The target is a CoA-binding domain-containing protein.

Target sequence: MSYSDTFLKDILTRTRVIAVVGISTNPVRPSHYVSRFLHQRGYRIIPVNPAHVGQTLFGEEFRAGLSEIDVPVDMVDIFRRHDAVPSVVGAAMSHLPHLRTIWMQLGVQHAEAAAKAEAKGLDVVQDRCTKIEYERLLGAGVPLAEAIGG

Starting binder: QEPLTAEEEAAMRAFRDYTRKNWGDSDESALSAEQKASFALVLRIAERRGPSPDEFDEFLFNYIQQ

All structures and binding effects here are computed predictions, not measurements.

## Round 1: S26D

Compared with the starting binder, does S26D improve predicted binding? No, it is on a par.

The binder's loop serine hydrogen-bonds to target S31 and the G22 backbone. Aspartate instead rests against target S24 and forms a salt bridge with R29, which binder E28 gives up. One acid seems to replace another, and S26 stays.

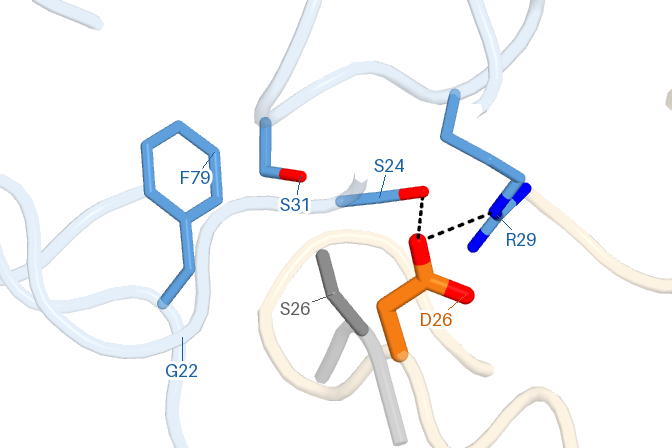
S26D near target G22, R29 and S31, with the old side chain gray, the new one orange and target residues blue. Here and below, any dashes link polar atoms that lie close in one sampled model; the discussion ignores those that don't recur across predictions.

## Round 2: G24I and F39N

Is G24I with F39N an improvement or a regression? Neither; predicted binding matches the running best.

Binder G24 makes backbone hydrogen bonds with target R80 and L106. Isoleucine trades these for packing against target F79, R80, R81 and V108, which may compensate. In helix 2, F39N removes only a glancing contact. Neither mutation is kept.

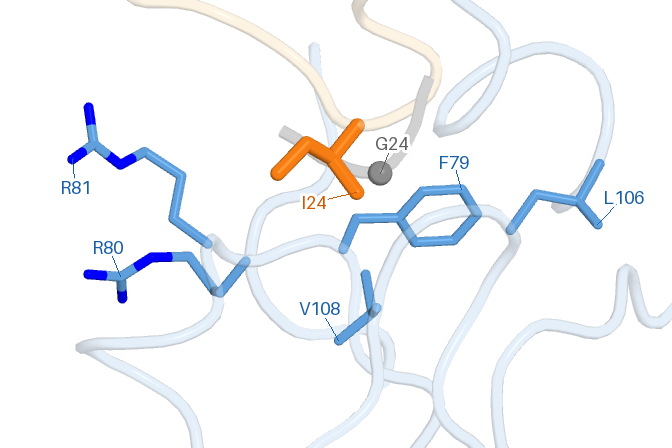
G24I among target F79, R80, R81, L106 and V108.

## Round 3: F56D and L60K

What do F56D and L60K do to the modelled strength of the complex? They weaken it greatly.

In binder helix 3, F56 lies against target P27, and L60 against target V28 and Y33. Charges probably suit this nonpolar patch poorly, but the variant cannot be placed reliably, and neither mutation can be blamed alone. Both are dropped.

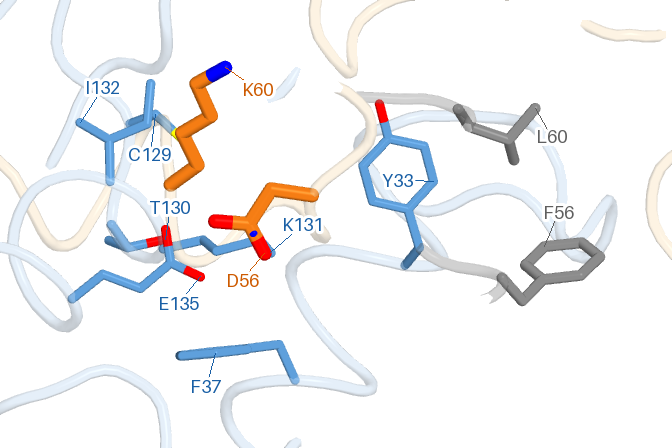
F56D and L60K laid onto the earlier design's pose, with target Y33, F37, K131 and I132.

## Round 4: T19E and E58Y

Is T19E with E58Y a gain, a loss or neutral for predicted binding? Neutral.

In binder helix 1, glutamate turns T19's hydrogen bond with target R29 into a salt bridge and still touches P30. Meanwhile, E58Y removes both a salt bridge with target K131 and a like-charge pairing with E135. These effects may cancel, and neither mutation is kept.

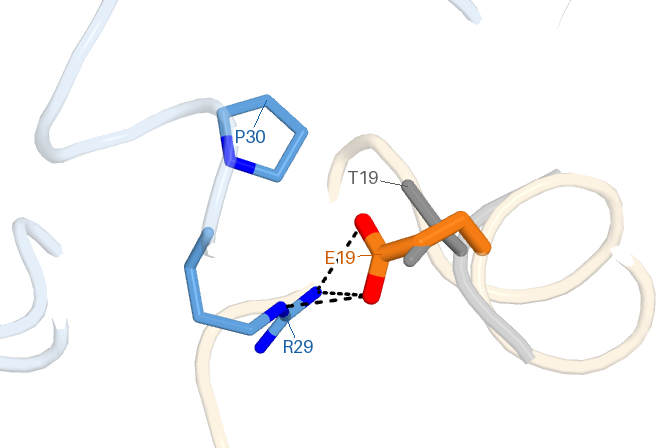
T19E beside target R29 and P30.

## Round 5: Y18E and T19D

Do Y18E and T19D improve on the running best? No, predicted binding declines sharply.

Binder Y18 leans on target R29, which binder T19 also holds. Two acids might seem to suit an arginine, yet no dependable pose emerges. Losing the aromatic ring or crowding negative charges together could be responsible. Both mutations are discarded.

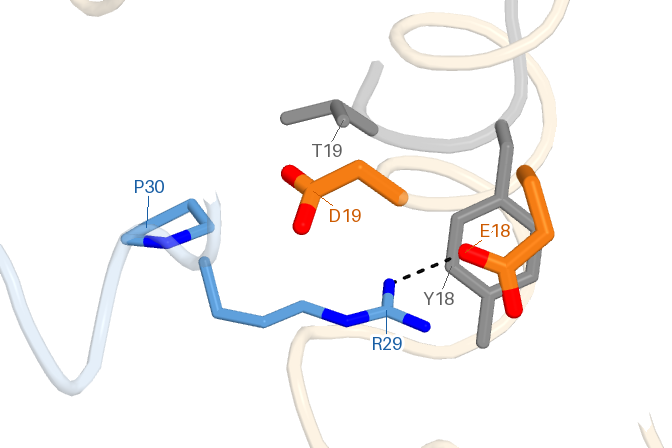
Y18E and T19D with target R29 and P30.

## Round 6: F39Y

Is F39Y an improvement or a regression? Neither; it is predicted to bind about equally well.

Binder F39 only grazes target N26 and V28. Tyrosine sits more firmly against V28, but binder E28 loses its salt bridge with target R29, perhaps offsetting the extra packing. F39 stays.

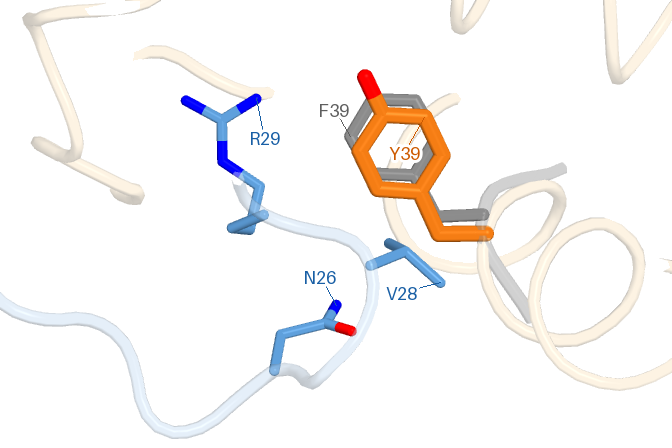
F39Y near target N26, V28 and R29.

## Round 7: D57L and F61L

What do D57L and F61L do to the computed strength of the complex? Nothing notable.

Binder D57 touches target Y33 and pairs with R36, while binder F61 touches target I132. Both leucines settle against target Y33 and K131, and salt bridges to target R36, R41 and K131 disappear. Nonpolar packing may substitute for them. The running best stands.

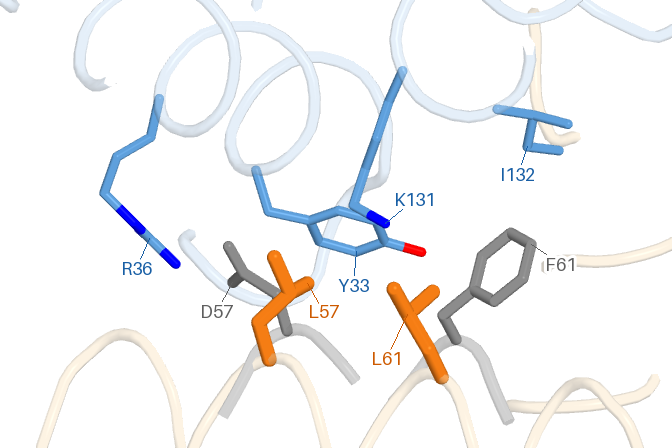
D57L and F61L with target Y33, R36, K131 and I132.

## Round 8: D54A

Is D54A a gain, a loss or neutral? A large predicted gain.

In binder helix 3, D54 forms a salt bridge with target R41, whereas alanine makes no lasting contact. Elsewhere, binder W23 gains a hydrogen bond to target Q105, and binder P53 and F61 meet target R36 and Y33 respectively, though binder L43 leaves target P27. Releasing the bridge may let the binder seat itself better. This variant becomes the running best.

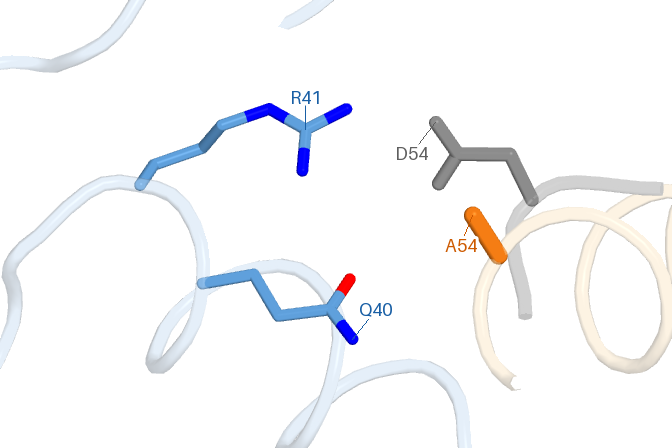
D54A near target Q40 and R41.

## Round 9: W23M and V42F

Do W23M and V42F improve predicted binding? No, it falls steeply.

The binder's loop W23 nestles against target P30, L106 and C129 and bonds to Q105. Methionine has neither its broad ring nor its hydrogen-bond donor, and V42F could crowd target V28. With the variant's placement uncertain, either explanation is possible. Both mutations are dropped.

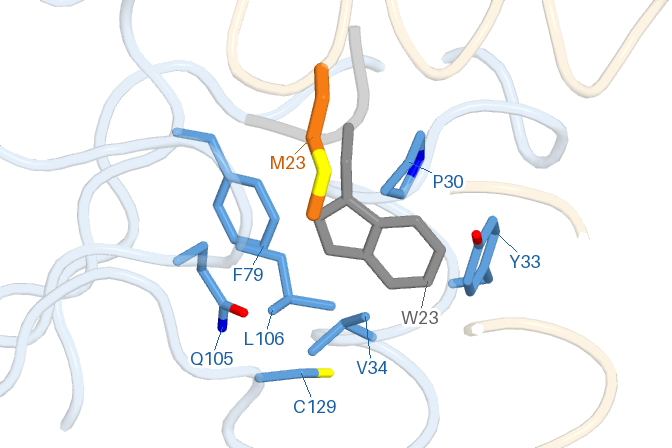
W23M with target P30, Q105, L106 and C129.

## Round 10: W23Y and L60N

Is W23Y with L60N an improvement or a regression? A large regression in predicted binding.

Tyrosine loses the tryptophan's contacts and touches target G107 instead. Asparagine gives up leucine's packing against target V28 and Y33 and merely skims the surface. Two hydrophobic anchors appear to loosen together, so their shares cannot be separated. Neither mutation is kept.

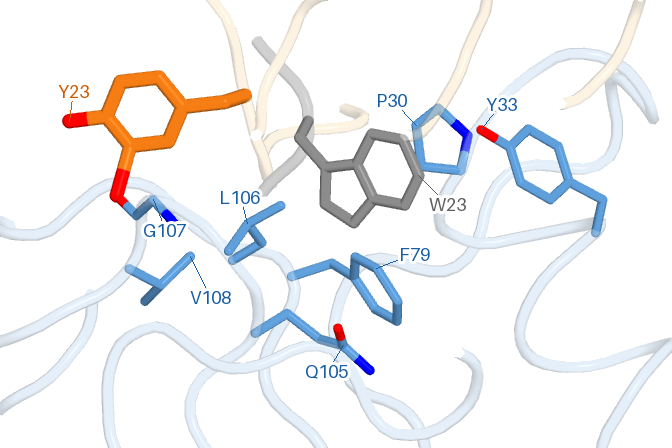
W23Y with target P30, Q105, L106 and G107.

## Round 11: L43R and A54D

What do L43R and A54D do to the complex? They are predicted to weaken it.

In binder helix 2, arginine retains leucine's contact with target V28 and adds P27. A54D restores the salt bridge with target R41. Round 8 makes that reversal the likelier cause, although the arginine may contribute. L43 and A54 stay.

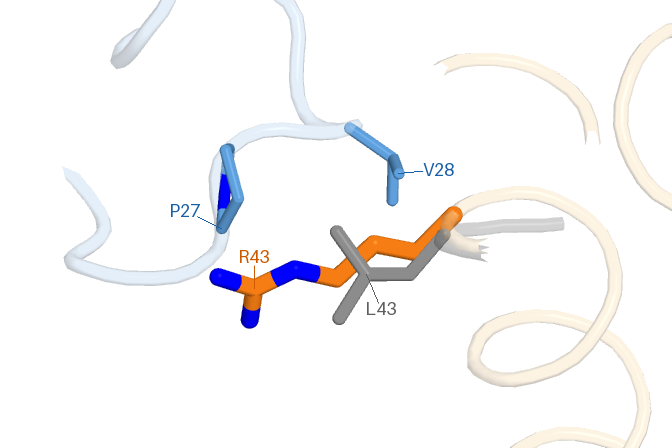
L43R beside target P27 and V28.

## Round 12: F15V and F56M

Is F15V with F56M a gain, a loss or neutral? A gain in predicted binding.

F15V withdraws binder helix 1's contact with target V28, and F56M only brushes target P27, where the ring used to rest. However, binder F39 now meets target R29, and binder L43 regains target P27. Less bulk may let helix 2 approach more closely. Both mutations join the running best.

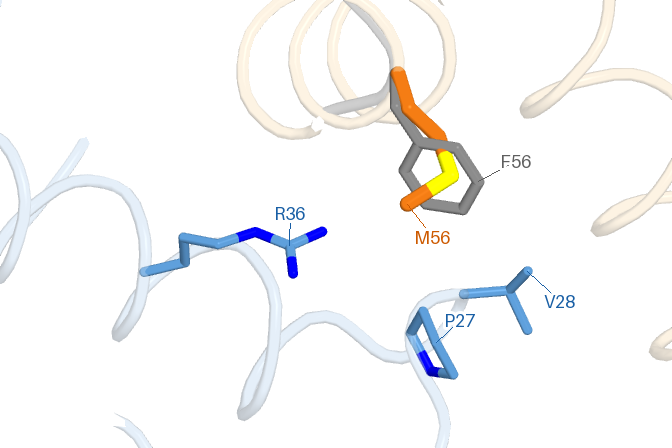
F56M near target P27, V28 and R36.

## Round 13: P53Y and E58Y

Do P53Y and E58Y improve on the running best? No, computed binding is far worse.

Binder P53 rests on target R36, and binder E58 pairs with target K131. The variant has no trustworthy pose. Since E58Y is tolerated alongside T19E in round 4, suspicion falls on replacing the compact proline, though that change is not isolated. Both are dropped.

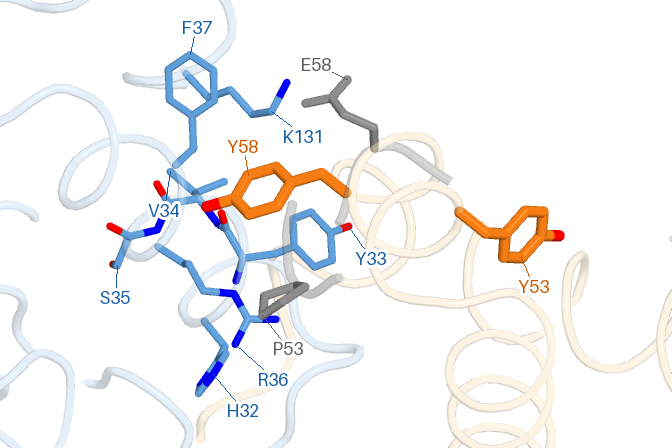
P53Y and E58Y laid onto the earlier design's pose, with target Y33, R36, F37 and K131.

## Round 14: T19A

Is T19A an improvement or a regression? A large predicted regression.

Alanine still touches target P30 but lacks the hydroxyl that bonds to target R29. Given that glutamate is tolerated in round 4, this binder position may need more reach or polarity than alanine offers. T19 stays.

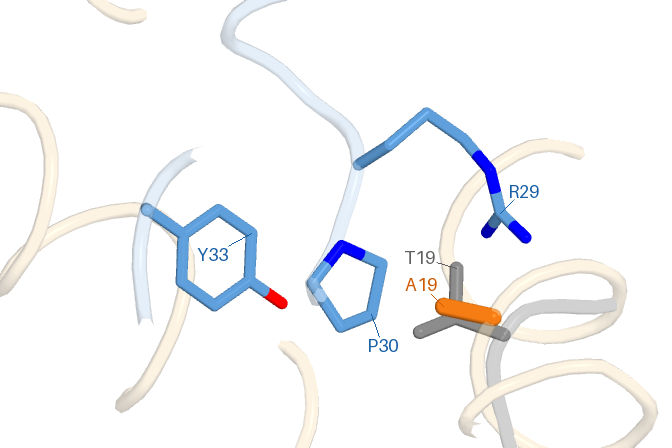
T19A with target R29, P30 and Y33.

## Round 15: I64V and Q65M

What do I64V and Q65M do to the modelled strength of the complex? They increase it.

Near the end of binder helix 3, these positions only graze target Y33 and I132 respectively, both before and after. The contacts do not explain the gain. The pair is carried into the running best.

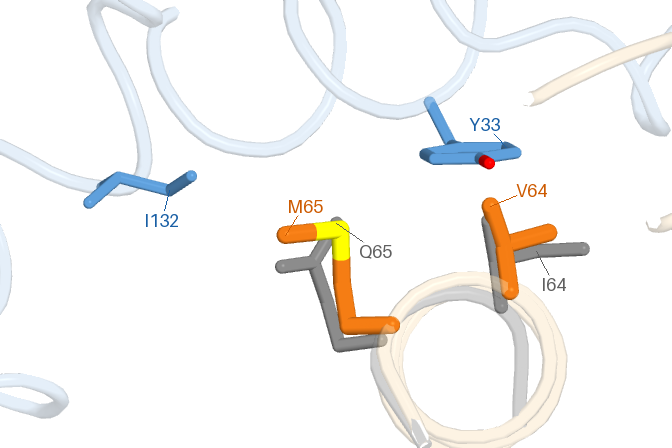
I64V and Q65M near target Y33 and I132.

## Round 16: E28D

Is E28D a gain, a loss or neutral for predicted binding? Neutral.

The shorter acid preserves the binder loop's hydrogen bond to target S24 and salt bridge with R29. Binder T19 loses its hydrogen bond to target R29 without evident cost, so that bond alone may not explain round 14. E28 stays.

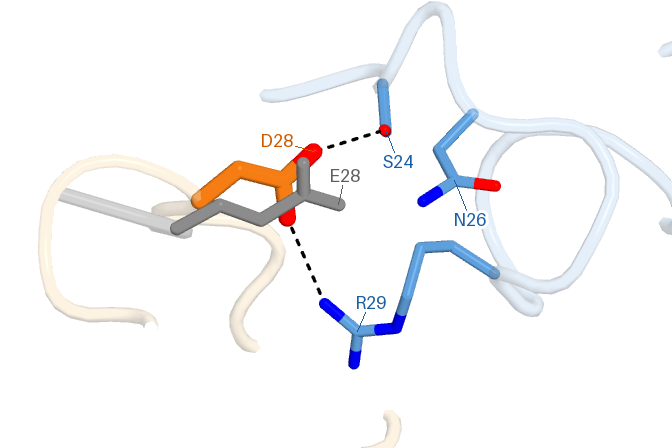
E28D with target S24, N26 and R29.

## What the predictions favor

The best design carries F15V, D54A, F56M, I64V and Q65M, and is predicted to bind far better than the start.

Its sequence: QEPLTAEEEAAMRAVRDYTRKNWGDSDESALSAEQKASFALVLRIAERRGPSPAEMDEFLFNYVMQ

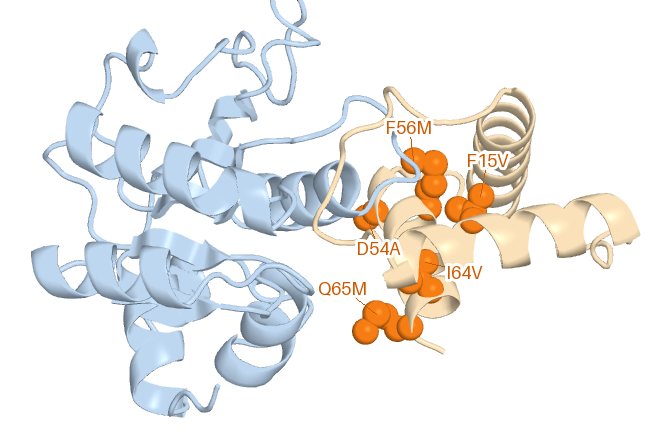
The final complex, with the target pale blue, the binder pale orange and the mutated side chains as orange spheres.

The predictions favor tryptophan at binder position 23, against target P30, L106 and C129, and leucine at binder position 60, against target V28 and Y33, although the evidence comes from paired mutations. Around target R29, they support the binder's aromatic Y18, threonine or possibly glutamate at 19, and either acid at 28.

Binder F39 and L43 supply nonpolar packing around target V28, with slimmer side chains favored jointly at binder positions 15 and 56. Helix 3 does best with proline at 53, alanine at 54 and the V64/M65 pair.

Mutations to avoid include alanine at binder position 19, acids at both 18 and 19, and charges at 56 and 60 together. A salt bridge is no guarantee of stronger predicted binding: binder D54 forms one, and the design fares far better with alanine there.